An antibody Fv against a GIY-YIG domain protein

The starting design was an antibody Fv modelled against a GIY-YIG domain-containing protein from a candidate bacterial phylum, lying across one of its helices and the neighbouring strand.

Target: MPSNTTSRVFFYIYILRSLTDGKNYIGYTNNLKRRIKEHEHGLSFSTKFRLPFKLIYFEGCLSEQDAKRREQYLKTTQGRRFTGLRLLEYQRQSAFGTGS

Starting design: VH: EVKLHQSGAELVNPGASVKISCKAPGYTIIYSYIEWVKQRPGHGLEWIGEILLKFGLINYNEKFKDKATFTADTSSNTAYMQLSSLTSDDSAVYYCAKLGYDYWGQGTTVTVSS VL: DIELTQSPSSMYASLGERVTITCKASQDIRDYLNWFQQKPGKSPKTLIYHADKLADGVPSRFSGSGSGQDYSLIISSLEFEDMGIYYCLQDWNSPDTFGGGTKLELK

Computed backbone of the complex, before any changes:
């Protein structure tokens, strides 16, 4: 009986920072490389007018529903506070270059 | 005019290791995937793997998992590929490229002497 | 691994001729197919991404078409500077894989 190779698919919740407007974009994907390429190539209507971006954060989990719930949370006011604290040092360095 | 700049050509003995660097003056690559590609005459182009530099997220082509090792130095905005236990089959031009953009390094020729 | 089969492996063509190069994938790659040009001694240069989107700075005589498993690169009117080797690449699933290449030479 053949054992599976790893068949687990991680779902990634990721945060992009727009270099045009200095604001974040939050999404989820099961293929991080492909999704980042889609954004960078202007294939996502929600981000194509805010290019370029940099990936500043991601986290992974094994449940799509948990990833979607987490994405929605990170878009709330409390989620933005989480992001602010989680990325505190990154944002301090960037704030001198991007302003408020 | 963002370009990827690779370290220079290497002439090495069998069994040795080499470490190829890839960086972009004036452009921060640590938030992006860097792709590594091998080219030999008669074998076309082969994808070696990729690294998302800031986070150390690495994907190797299974064919190269025991040959190549990716690292990064985020403070110097540089990606590295080390090739180990070199044989004549490793003689090739090696490229780095940025994910999703038409930015390729100039190539690094590795020649393994007989 | 997704296998890409390019055809032809080499060809001769005259200036002004319409040139078509094909790339067949071993499975559906959902338009995640890219085309590169490589001239001797130079790095590859991206021509087409996502099956049919023209990369910045690439002449409009280049175009891509296809879907699913079957893709084509088209040069509507061949120019002298178009000589070189053309590669397709899929980045739908890991590992990324390249086609075997098509060498295009002036007749």

Residues are numbered sequentially along each chain, rather than by an antibody scheme. All structures and outcomes here were computed, and none was confirmed by experiment.

The helix presented a charged face. Target Lys33 formed salt bridges with VH Glu35, VH Glu50 and VL Asp96, target Lys37 with VL Asp91, and target Glu40 with VH Lys98. Beside it, CDR-H2 covered a hydrophobic patch on the strand. Each round was built on and compared with the template, the best design up to that point.

Round 1 combined VH Phe55Ala with VL Asn93Asp. The phenylalanine, in CDR-H2, had covered target Leu55, Ile56 and Phe58, and the asparagine, in CDR-L3, had hydrogen-bonded to target Arg34. The pair was expected to hurt badly and yielded no reliable pose. Aspartate should suit an arginine, so the lost hydrophobic cover seemed the likelier cause.

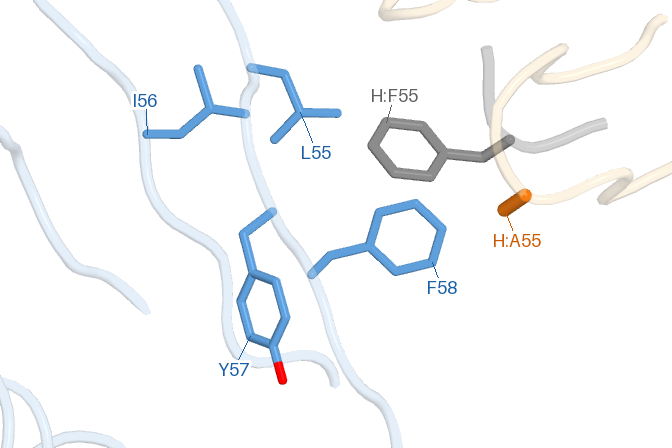
VH Phe55Ala beside target Leu55, Ile56, Tyr57 and Phe58, with the old side chain gray, the new one orange and the target's residues blue. Only one of the repeated predictions is pictured each time, with dashes for its possible hydrogen bonds; the discussion ignores those that don't recur across predictions.

Round 2 made VH Tyr31Asn and VH Gly100Lys. The CDR-H1 tyrosine had rested against target Lys54 and Tyr90, while the CDR-H3 glycine grazed target Lys37 and His41. This was a far poorer predicted binder, with no dependable placement. Lysine may have brought bulk and positive charge too close to target Lys37, although losing the tyrosine ring could also have mattered.

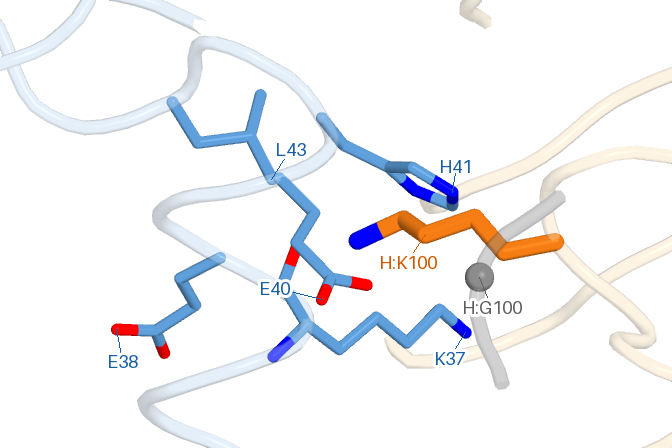
VH Gly100Lys laid onto the template's pose, near target Lys37, Glu38, Glu40, His41 and Leu43.

Round 3 paired VH Gly100Leu with VL Tyr49Asp, a framework replacement where the ring had leaned on target His41. The variant underperformed heavily in silico and could not be placed with confidence. Both a charged and a neutral side chain had now accompanied a loss at VH 100, suggesting little room beside the helix.

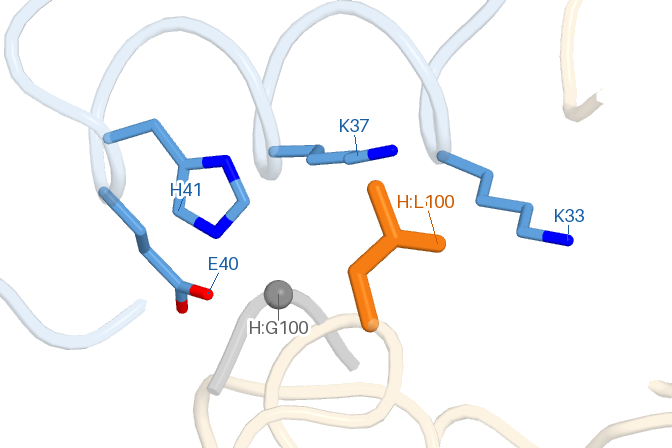
VH Gly100Leu laid onto the template's pose, near target Lys33, Lys37, Glu40 and His41.

Round 4 changed two CDR-H1 neighbours, VH Ser32Thr and VH Tyr33Phe. The serine had only brushed target Glu40, and the tyrosine had lain against target Lys33. Together they were predicted to stabilize the complex, and this design became the template. Threonine formed a hydrogen bond to Glu40, perhaps because its methyl group helped orient the hydroxyl, while phenylalanine kept the ring contact with Lys33. Their separate contributions were unknown.

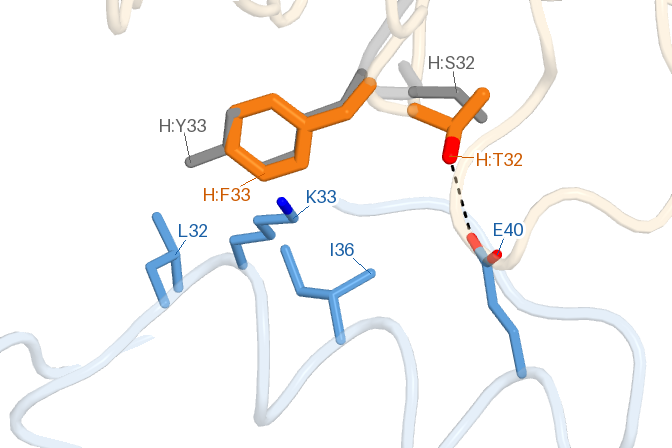
VH Tyr33Phe and VH Ser32Thr with target Leu32, Lys33, Ile36 and Glu40.

Round 5 introduced VH Leu99Tyr, VL Tyr32Met and VL Asp91Gln. The CDR-H3 leucine had nestled among target Lys33, Ile36 and Lys37. The CDR-L1 tyrosine had touched target Arg34, Lys37 and Glu38, hydrogen-bonding to the last, and the CDR-L3 aspartate had paired with Lys37. The combination was predicted to destabilize the complex severely, leaving no trustworthy pose. It removed a hydrogen-bonding hydroxyl and a charge while enlarging a central side chain, and any of these could have been responsible.

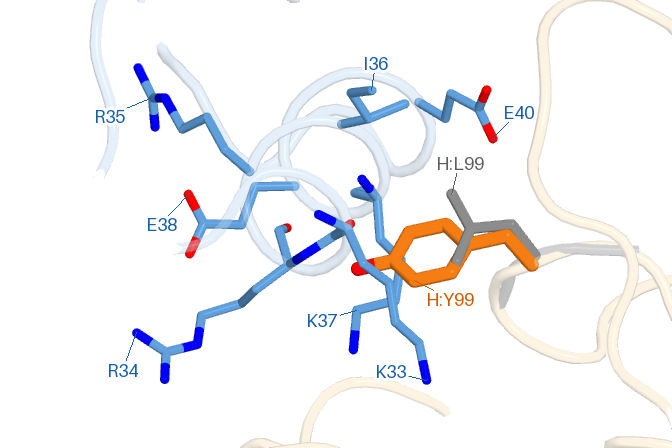
VH Leu99Tyr laid onto the template's pose, among target Lys33, Arg34, Ile36, Lys37, Glu38 and Glu40.

Round 6 tried VH Leu99Met at that same spot on the helix, with VL Tyr49Leu opposite target His41. The result was a much poorer predicted binder whose position was uncertain. Methionine is hydrophobic but unbranched and flexible, so the site may have required leucine's particular shape. The VL change could not be excluded.

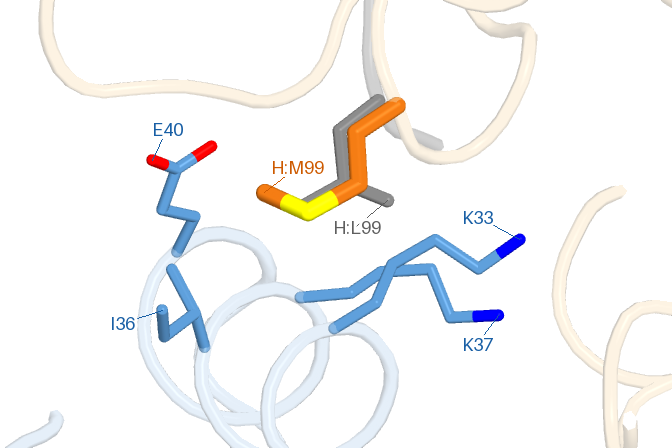
VH Leu99Met with target Lys33, Ile36, Lys37 and Glu40.

Round 7 brought together VH Phe33Arg, VH Phe55Leu and VL Tyr49Ser, replacing rings that had met target Lys33, the strand patch and target His41, respectively. These were expected to hurt greatly, and no credible pose emerged. Arginine may have repelled Lys33, and leucine may have covered too little of the strand.

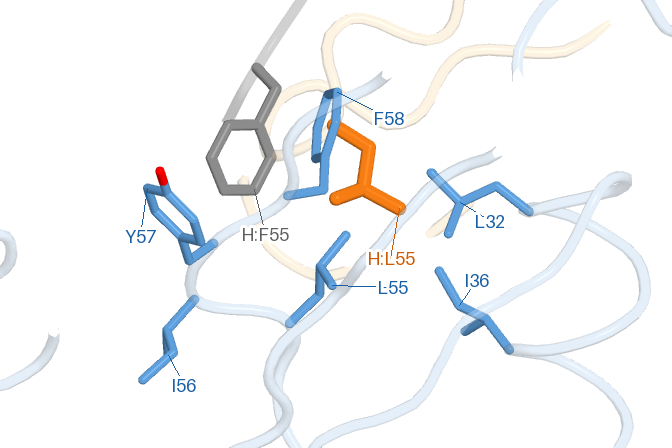
VH Phe55Leu laid onto the template's pose, near target Leu32, Ile36, Leu55, Ile56, Tyr57 and Phe58.

Round 8 combined VH Phe55Ser and VL Tyr49Ser with VL Trp92Tyr. That CDR-L3 tryptophan had lain along target Arg34 and hydrogen-bonded to it through the backbone. In silico the design underperformed by a wide margin, without a settled pose. A small polar serine was probably a poor match for the greasy strand, and tyrosine offered the arginine less ring surface.

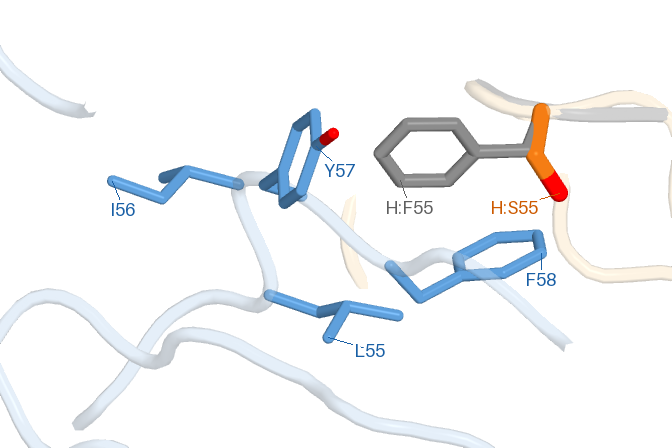
VH Phe55Ser laid onto the template's pose, beside target Leu55, Ile56, Tyr57 and Phe58.

Round 9 made VH Phe33Met and VH Glu35Asp, where the ring had pressed against target Lys33 and the glutamate had formed a salt bridge with it. This was a far poorer predicted binder. Yet methionine still touched the lysine and aspartate kept the salt bridge, so the contacts did not explain the loss. A flat ring at VH 33 may simply have fitted better.

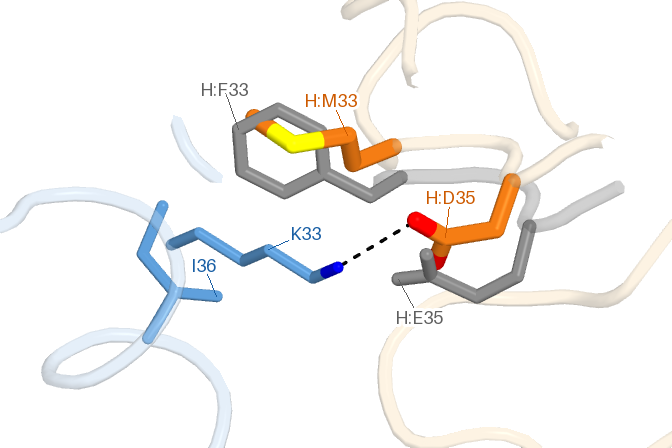
VH Phe33Met and VH Glu35Asp with target Lys33 and Ile36.

Round 10 replaced the same salt-bridging glutamate through VH Glu35Leu and added VL Ser94Thr, at a CDR-L3 position with no steady target contact. Predicted binding was about unchanged, and the template was kept. Both new residues only grazed target Lys33. The salt bridge appeared dispensable, perhaps because VH Glu50 and VL Asp96 already balanced the lysine's charge.

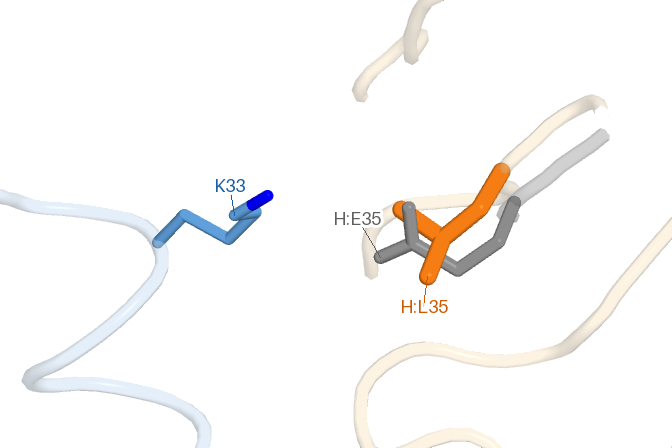
VH Glu35Leu beside target Lys33.

Round 11 tested VH Phe55Tyr on the strand patch, VH Leu99Val on the helix, and VH Asp102Ser in CDR-H3, where the aspartate had touched and hydrogen-bonded to target His41. The trio was predicted to destabilize the complex strongly and gave no reliable pose. Although the replacements looked modest, a hydroxyl could be costly to bury, and the two shorter side chains might not have reached their partners.

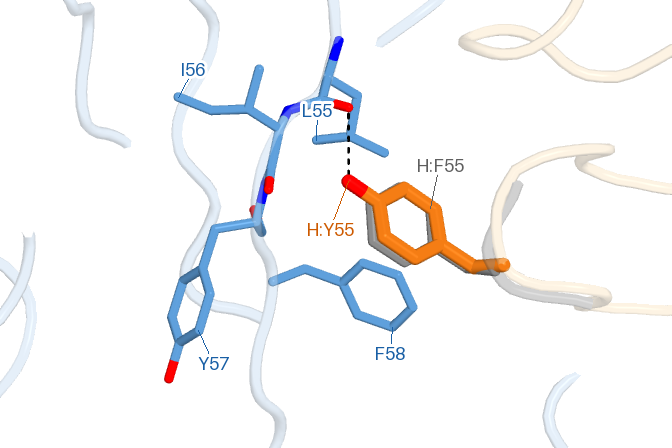
VH Phe55Tyr with target Leu55, Ile56, Tyr57 and Phe58.

Round 12 returned to VH Glu35Leu, again removing a salt bridge to target Lys33, now with VL Tyr49Arg in place of the ring against target His41. This design outperformed the template in silico and took its place. Leucine made only slight contact with Lys33, as did arginine with His41. Round 10 pointed toward the arginine as the source of the gain, but it was never tested alone and the contacts offered no explanation. The tyrosine was evidently replaceable, which shifted suspicion in earlier rounds toward the accompanying changes.

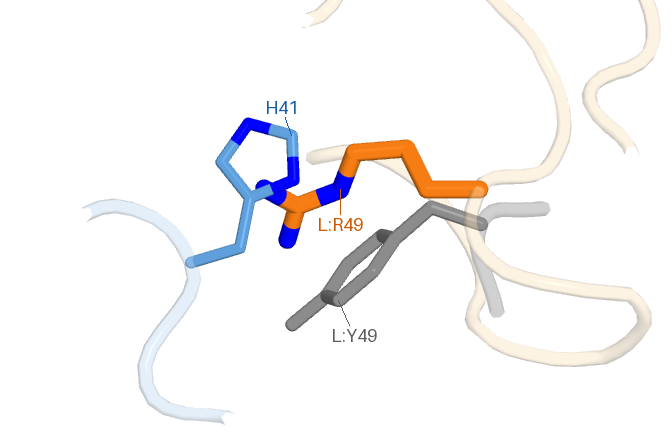
VL Tyr49Arg beside target His41.

Round 13 paired VH Leu52His with VL Asp91Ser. The CDR-H2 leucine had contacted target Leu55, and the aspartate had formed the salt bridge to target Lys37. The pair was expected to hurt substantially, and its placement was unreliable. Histidine put polar atoms against a hydrocarbon side chain, while serine, like glutamine before it, could not offset the lysine's charge. Either might account for the loss.

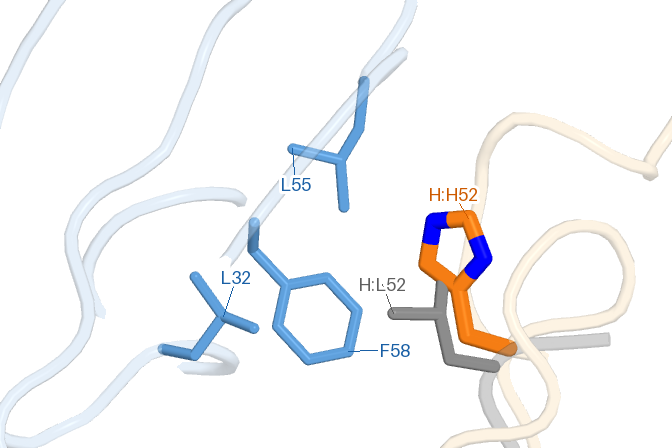
VH Leu52His laid onto the template's pose, near target Leu32, Leu55 and Phe58.

Round 14 made VH Leu52Gln, opposite target Leu55, and VH Leu99Phe, amid target Lys33, Ile36 and Lys37. The variant underperformed sharply in silico, with no convincing pose. Glutamine was a second polar residue at a hydrophobic contact. At VH 99, larger, smaller and unbranched side chains had all appeared in much weaker predicted binders, consistent with a close fit for leucine.

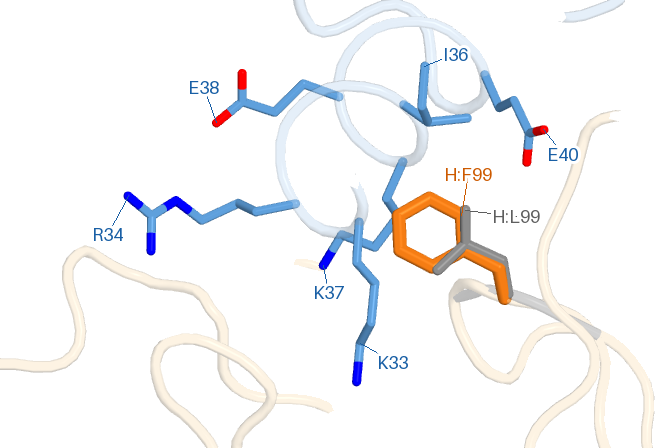
VH Leu99Phe laid onto the template's pose, among target Lys33, Arg34, Ile36, Lys37, Glu38 and Glu40.

Round 15 combined VH Ile34Met, VH Leu57Phe and VL Arg49Asn. The CDR-H1 isoleucine had made no steady target contact, the CDR-H2 leucine had touched target Phe58, and the arginine had skimmed target His41. This was a better predicted binder and became the template. The new phenylalanine reached target Tyr12 and Leu32 as well as Phe58, asparagine hydrogen-bonded to target Lys37, and methionine stayed out of steady contact. Elsewhere, VH Phe33 gained a contact with target Leu32, while VL Tyr32 lost its contact with Lys37. Broader hydrophobic cover and the new hydrogen bond were both plausible contributors.

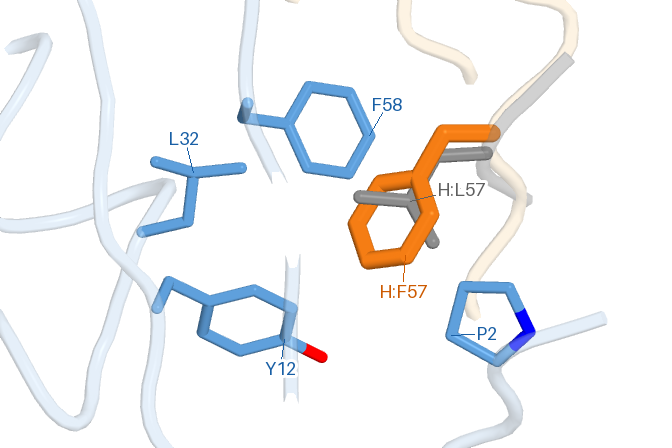
VH Leu57Phe with target Pro2, Tyr12, Leu32 and Phe58.

That design was the best overall, carrying VH Ser32Thr, Tyr33Phe, Ile34Met, Glu35Leu and Leu57Phe, plus VL Tyr49Asn. It was a far better predicted binder than the start, although its interface was modelled with only moderate confidence.

Final design: VH: EVKLHQSGAELVNPGASVKISCKAPGYTIIYTFMLWVKQRPGHGLEWIGEILLKFGFINYNEKFKDKATFTADTSSNTAYMQLSSLTSDDSAVYYCAKLGYDYWGQGTTVTVSS VL: DIELTQSPSSMYASLGERVTITCKASQDIRDYLNWFQQKPGKSPKTLINHADKLADGVPSRFSGSGSGQDYSLIISSLEFEDMGIYYCLQDWNSPDTFGGGTKLELK

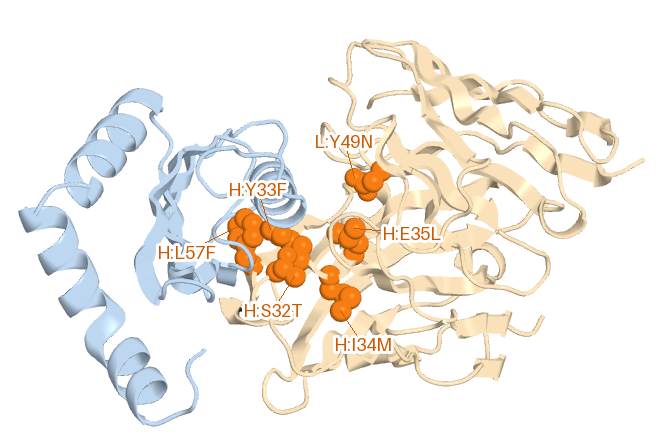
The whole final complex, with the target pale blue, the binder pale orange and side chains that differ from the start as orange spheres.

For this target, the predictions favored hydrophobic cover over Tyr12, Leu32 and the strand from Leu55 to Phe58, supplied by VH Leu52, Phe55 and Phe57. On the helix, they favored leucine at VH 99, glycine at VH 100 and an aromatic ring at VH 33. The best design also matched the target's polar groups: Lys33 with VH Glu50 and VL Asp96, Lys37 with VL Asp91 and Asn49, Glu40 with VH Thr32 and Lys98, His41 with VH Asp102, and Arg34 and Glu38 with VL Trp92, Asn93 and Tyr32. VH 35 and VL 49 had room for change.

The predictions argued against shrinking VH Phe55, placing polar groups on the strand patch, reshaping VH Leu99, adding bulk at VH 100 or neutralizing VL Asp91. Because replacements always came in combination, these preferences were inferred from recurring patterns rather than established one residue at a time.